The target was a conjugal transfer protein from Pseudomonas.

Target sequence: MKKIISASLVAIALATQTTTAFAKDPCETVLCMAGMLQGKGIVSGCSGPVSDFFDIVKKKKGKFKPSATQDARRQFVNQCPTPGGWGDKIADKYGQLRG

Starting antibody Fv, with heavy (HC) and light (LC) chains each numbered sequentially: VH: QVQLVQSGAEVKKPGSSVKVSCKASGGTYKYYSVSWVRQAPGQGLEYLGEVIHLIDSVNYNKKFKGRVTITADKSTSTAYMELSSLRSEDTAVYYCARENLSGRGPYKLGYYWGQGTMVTVSS VL: DVVMTQSPLSLPVTLGQPASISCRSSQSLAHSSGNIFLNWFQQRPGQSPRRLIYKVSTRASGVPDRFSGSGSGTDFTLKISRVEAEDVGVYYCMQLSHDPRTFGQGTKLEIK

The predicted pose of the binder on its target:
Amino acid sequence: MKKIISASLVAIALATQTTTAFAKDPCETVLCMAGMLQGKGIVSGCSGPVSDFFDIVKKKKGKFKPSATQDARRQFVNQCPTPGGWGDKIADKYGQLRG
Amino acid sequence: QVQLVQSGAEVKKPGSSVKVSCKASGGTYKYYSVSWVRQAPGQGLEYLGEVIHLIDSVNYNKKFKGRVTITADKSTSTAYMELSSLRSEDTAVYYCARENLSGRGPYKLGYYWGQGTMVTVSS
Amino acid sequence: DVVMTQSPLSLPVTLGQPASISCRSSQSLAHSSGNIFLNWFQQRPGQSPRRLIYKVSTRASGVPDRFSGSGSGTDFTLKISRVEAEDVGVYYCMQLSHDPRTFGQGTKLEIK
């Protein structure tokens, strides 16, 4: 723990990115939205990670662009090196939704 | 760092059940999965299943035909794997593995294995 | 289930020489977007496995840069640029693109 906590001191410096208090974590989003794929809705503790996905929106001249939005959402969730292929399934099912 | 400590070796009769525990120390993040993998003597790795407690998700390798039950107790940071209707071919070392699914915090993207639990099934 | 087939199953290598391990899947691991989830694990004699490579080519933390992964579709490769004595063990690929996760049968790396 102590040496990982030393790397956590770097993460604490990155956590001072709390100037970006809404920093997104694609792995938390993938895990939470896998629950949605399984029909479990948004479980307790997952509202933030799920909102992070739906807050990604692409527009042109004020108009929502479903394909561009899906592409951006797919890129986000696939930044997570795990778990498996859930990112693509999430983007396929939810990526064009307004939220 | 996260350590996974598994319960001790077991000797079982055919037809009985075994329940192996896997306790994590140093980790309290809710964004993780626990997988179970076994290795028969001199053989390769075989996936049994996984649990993601946060979303109440359990995924099983159907080759075990419902003989496997994977659970978790978040209050003790302990995962369990129970294998029923044991056969001699279930003799193996059973490993748990924990994958942290958060890209932040002190345990970000960590992947940890327990020491293994030898289960011997003999008549 | 997706079958992962490794070759060779036994790989004797002279110290300091390169090693290459192949892993082939029975169906494509790629989504139409091209994303592929394929891991490599190392198991040294008498030890638990450890992750070397995830997402085809990304080294896990603490893994030496002499290890590299590559591949696409159904064909994947783990390479060790210069084998060291500590690299002795069994190497497994594992796919996570399809349920259930499945391992290759393993490749035993030995020093000749």

However plausible they look, all structures and binding effects here were predicted, not measured.

Introduced into the starting design, our first template, HC Y107M produced no net change in predicted binding. Neither tyrosine nor methionine at this CDR-H3 position kept a steady hold on the target, so the ring seemed dispensable. LC Lys55 gained a contact with target Pro81, but the substitution was not kept.

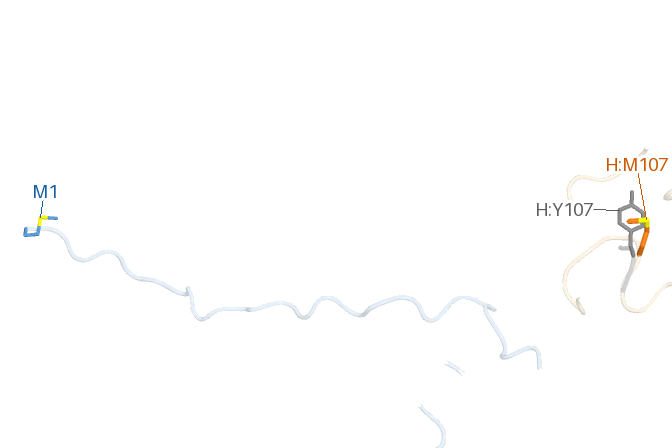
HC Y107M with target Met1, showing the old side chain in gray, the new one in orange and the target in blue. Each close-up shows one of several predicted models, with close polar atoms joined by dashes; the discussion ignores those that don't recur across predictions.

Applied to the same template, HC K30R + LC S33M + LC F37Y was predicted to be detrimental. Beforehand, HC Lys30 in CDR-H1 had only grazed target Gly45. In CDR-L1, LC Ser33 had made no lasting contact, while LC Phe37 had rested on target Pro81. The candidate could not be placed with confidence, and no single substitution could be blamed.

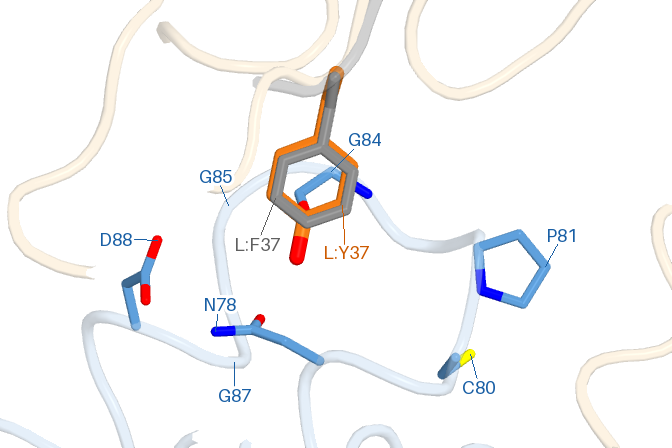
LC F37Y, laid onto the template's pose, near target Asn78, Cys80 and Pro81.

In the calculations, HC I55F appeared to compromise binding. This CDR-H2 isoleucine had sat against target Ala34 and Gly35, where small residues let a side chain come close to the helix. A rigid ring may have been too bulky there, though no reliable pose emerged to confirm it.

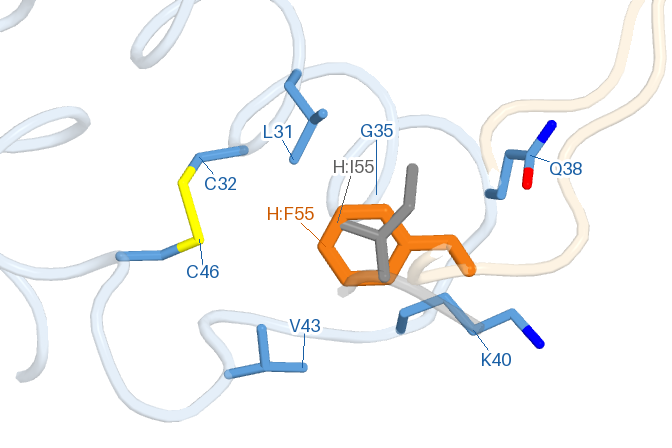
HC I55F among target Leu31, Gly35, Gln38 and Lys40.

Consider LC Y54W. Relative to the template, predicted affinity was neither raised nor lowered. This framework position had no stable contact with the target whichever aromatic residue it carried, so the larger ring presumably had nothing to add. The template stayed.

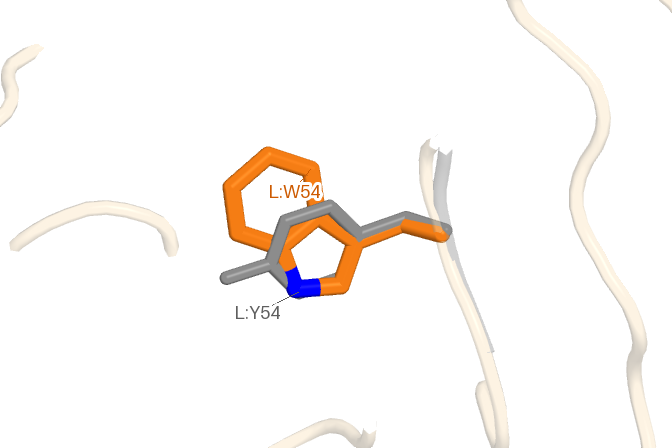
LC Y54W, with the old binder laid onto the new pose and no target residue close enough to draw.

From what the model said, HC G26I + HC K30Y + HC S102R likely diminished binding. In CDR-H1, HC Gly26 had not engaged the target and HC Lys30 had hardly done so. HC Ser102 in CDR-H3, however, had hydrogen-bonded to target Asp25 and Glu28. Arginine might seem a natural partner for those acids, but its long side chain may not have fitted where a small hydroxyl did. With substitutions combined and the new pose uncertain, that remained a guess.

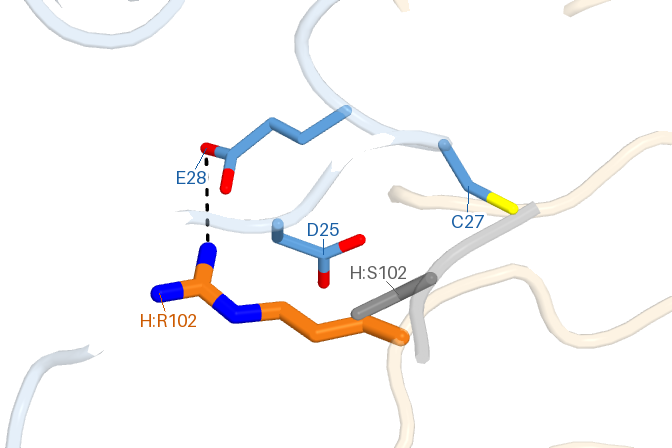
HC S102R beside target Asp25, Cys27 and Glu28.

Next came HC I55M + HC L101S + HC G103N. Predicted verdict: a large loss. HC Ile55 had covered target Ala34 and Gly35. In CDR-H3, HC Leu101 had leaned on target Leu31, and the backbone of HC Gly103 had bonded to target Asp25. The candidate found no convincing pose. Serine offers little nonpolar surface, and replacing glycine restricts a loop's shape, so either could have contributed, as could the more flexible methionine.

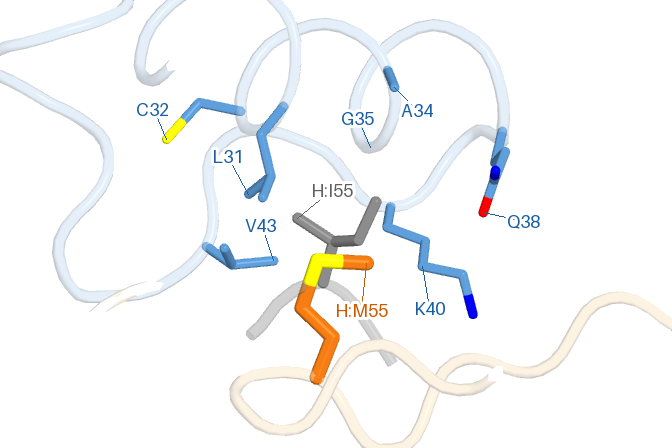
HC I55M, laid onto the template's pose, near target Ala34, Gly35 and Gln38.

Introduced into the template, HC Y31T + HC L54G + HC I55K produced a large loss in predicted binding. HC Tyr31 in CDR-H1 had lain against target Glu28 and Leu31 and hydrogen-bonded to the backbone of target Gly45. In CDR-H2, HC Leu54 had touched target Cys46, and HC Ile55 the helix. No dependable pose remained. Shrinking two side chains and charging a third probably stripped away much of the hydrophobic contact.

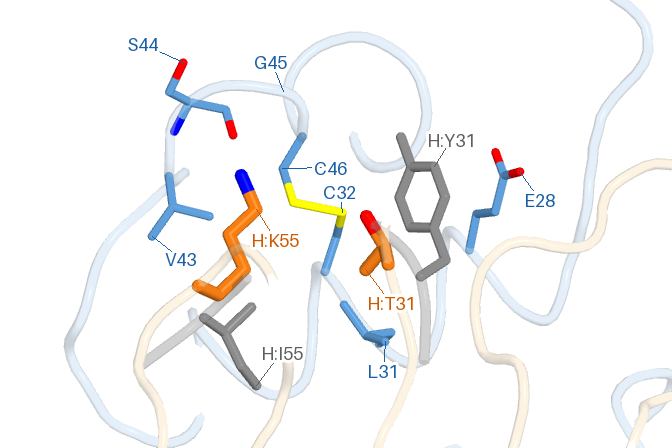
HC I55K + HC Y31T, laid onto the template's pose, with target Glu28, Leu31, Gly45 and Cys46.

Applied alone, HC Y31L was predicted to be detrimental to binding. Leucine kept the hydrophobic character but lacked tyrosine's flat ring and hydroxyl. Although the candidate's pose was unresolved, this suggested that the surface around target Glu28, Leu31 and Gly45 needed more than a greasy side chain.

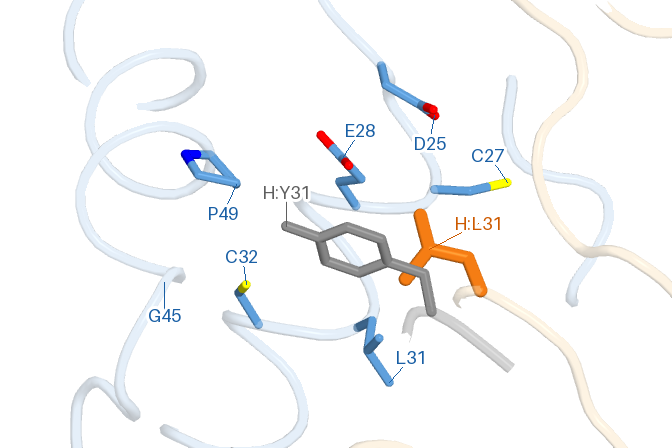
HC Y31L near target Glu28, Leu31, Gly45 and Pro49.

As computed, HC L101I appeared to boost binding. Leucine had touched target Leu31, whereas isoleucine, which branches closer to the backbone, also reached target Cys27. The pose shifted: LC His31 gained a hydrogen bond to the backbone of target Thr82, while HC Ser102 let go of target Glu28. The benefit could have come from local fit or from that wider movement. This candidate became the template.

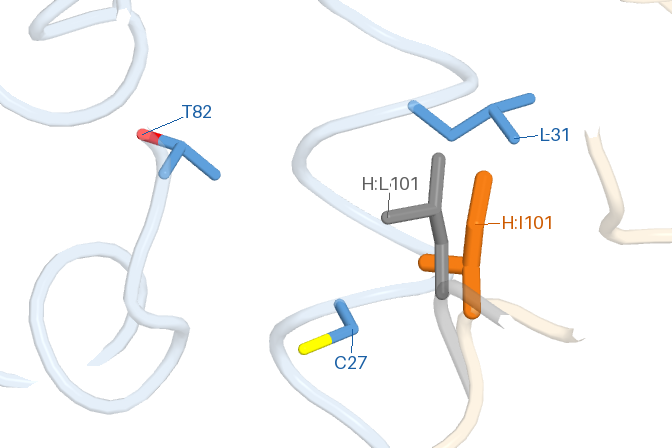
HC L101I with target Cys27, Leu31 and Thr82.

Now consider LC H31N. Relative to the new template, modelled affinity was raised. The CDR-L1 histidine had bonded to the backbone of target Thr82 and touched target Pro83. Asparagine instead settled against target Asn78 and bonded to its backbone. As the pose moved, LC Ser32 gained hydrogen bonds to target Asn78 and Asp88, and LC Ser33 to target Asn78. The smaller amide apparently let the loop form a polar network along this helix, and it was carried forward alongside HC L101I.

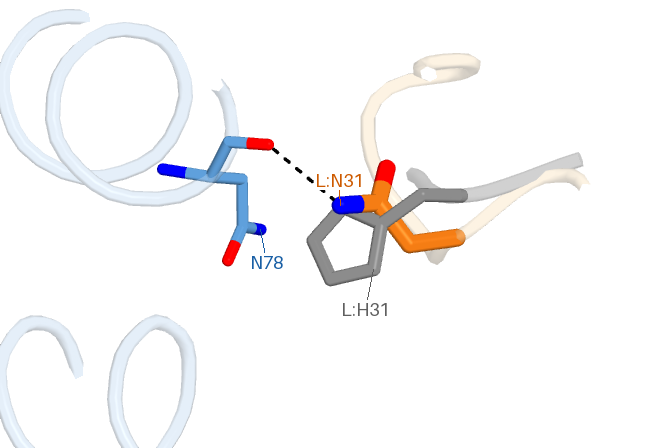
LC H31N beside target Asn78, with the old binder laid onto the new pose.

By the model's account, HC S57D + HC G103E + HC R104G likely diminished binding a great deal. In CDR-H2, the aspartate preserved serine's hydrogen bond to target Gln38 and added packing there. In CDR-H3, though, both substituted positions lost their backbone bonds to target Asp25. Contacts with target Pro49 and Pro81 were also lost elsewhere. Adding a negative charge and removing a positive one beside an acidic patch seemed the likeliest cause.

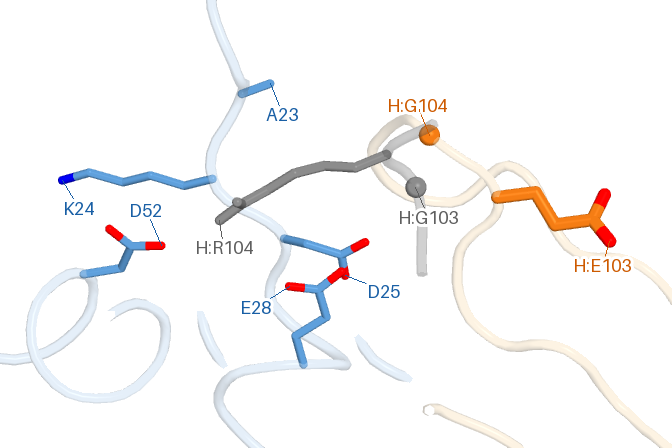
HC R104G + HC G103E with target Ala23, Asp25, Glu28 and Asp52.

Then came LC F37Y, this time alone. Computed verdict: a large loss. Phenylalanine had spanned target Gln79, Cys80 and Pro81, and tyrosine no longer met the first of these. HC Ile52 also parted from target Trp86, and LC Asp99 lost its bond to the backbone of target Gly84. The only addition was a hydroxyl, which suggested a snug site with little room for a polar tip.

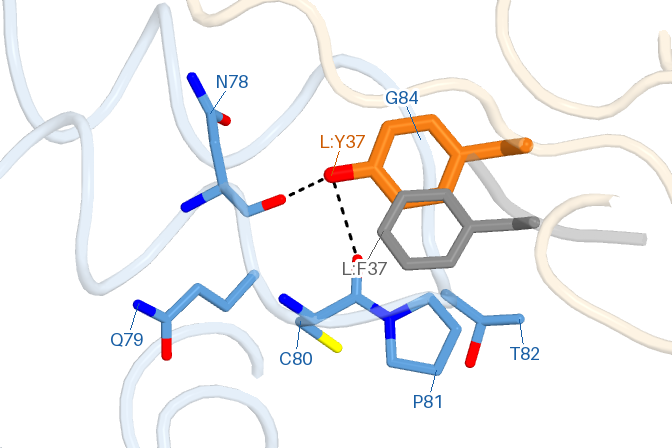
LC F37Y near target Gln79, Cys80, Pro81 and Gly84.

Introduced into the template, HC I101E + HC R104L + LC F37I produced a steep drop in predicted binding. The glutamate gave up isoleucine's packing against target Cys27 and Leu31, plausibly because a charge suited that nonpolar patch poorly. HC Leu104 lost the backbone bond to target Asp25 and merely brushed target Cys27 and Glu28, while LC Ile37 retained only target Pro81. The pose shifted and brought HC Pro106 and HC Tyr107 into contact, but other HC contacts fell away.

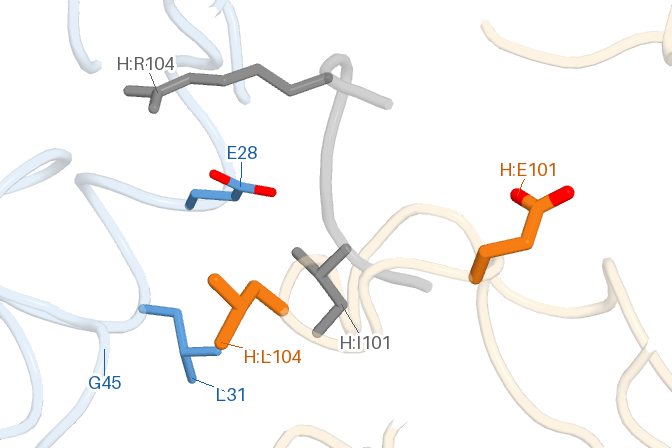
HC R104L + HC I101E near target Glu28, Leu31 and Gly45, with the old binder laid onto the new pose.

Applied to that same template, HC Y29L + LC N31I + LC F37M was predicted to be severely detrimental. HC Tyr29 in CDR-H1 had hydrogen-bonded to target Glu28, and LC Asn31 to the backbone of target Asn78. Leucine and isoleucine side chains cannot make such bonds, and methionine lacked the ring that had covered target Gln79 through Pro81. No trustworthy pose emerged, and the effects could not be separated.

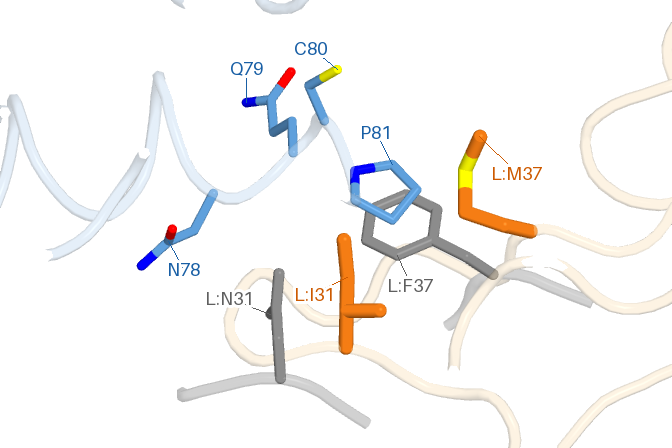
LC F37M + LC N31I with target Asn78, Gln79, Cys80 and Pro81.

In the calculations, HC I52L + HC S57D + HC I101L appeared to boost binding. HC Leu52 in CDR-H2 stayed on target Leu31 and traded target Trp86 for Thr82. HC Asp57 kept the bond to target Gln38 and both touched and hydrogen-bonded to target Trp86, whose ring NH suits a carboxylate. The restored HC Leu101 held only target Cys27. Elsewhere, HC Lys30, HC Glu50 and HC Leu54 gained contacts, while HC Tyr31 and HC Ser102 lost some. The substitutions were kept together, and none could claim the credit alone.

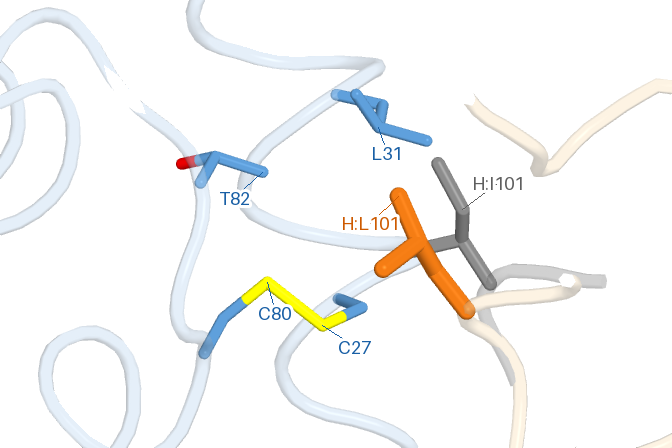
HC I101L with target Cys27, Leu31, Cys80 and Thr82.

That candidate was the best overall and was predicted to bind far better than the start, from which it differed by HC I52L + HC S57D + LC H31N.

Final sequence: VH: QVQLVQSGAEVKKPGSSVKVSCKASGGTYKYYSVSWVRQAPGQGLEYLGEVLHLIDDVNYNKKFKGRVTITADKSTSTAYMELSSLRSEDTAVYYCARENLSGRGPYKLGYYWGQGTMVTVSS VL: DVVMTQSPLSLPVTLGQPASISCRSSQSLANSSGNIFLNWFQQRPGQSPRRLIYKVSTRASGVPDRFSGSGSGTDFTLKISRVEAEDVGVYYCMQLSHDPRTFGQGTKLEIK

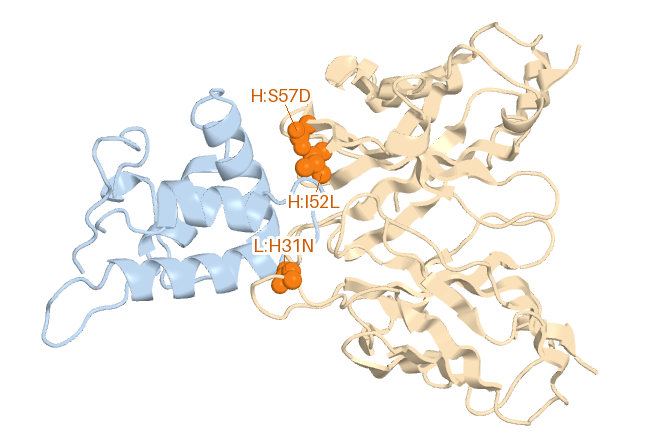
The whole final complex, with the target pale blue, the binder pale orange and side chains that differ from the start as orange spheres.

So what did this target want? The predictions favored hydrophobic cover over the helix around target Leu31, with tyrosine at HC 31 and aliphatic side chains at HC 52, 54, 55 and 101. They favored phenylalanine at LC 37 against target Pro81, a compact amide at LC 31 beside target Asn78, and a hydrogen-bonding residue at HC 57 facing target Gln38 and Trp86. Near target Asp25 and Glu28, the best design retained the small HC Ser102 and HC Gly103, along with HC Arg104, which formed salt bridges with target Glu28 and Asp52.

The clearest things to avoid were leucine at HC 31, phenylalanine at HC 55 and tyrosine at LC 37. On the weaker evidence of combined substitutions, the predictions also disfavored a polar residue at HC 101 and a more acidic CDR-H3.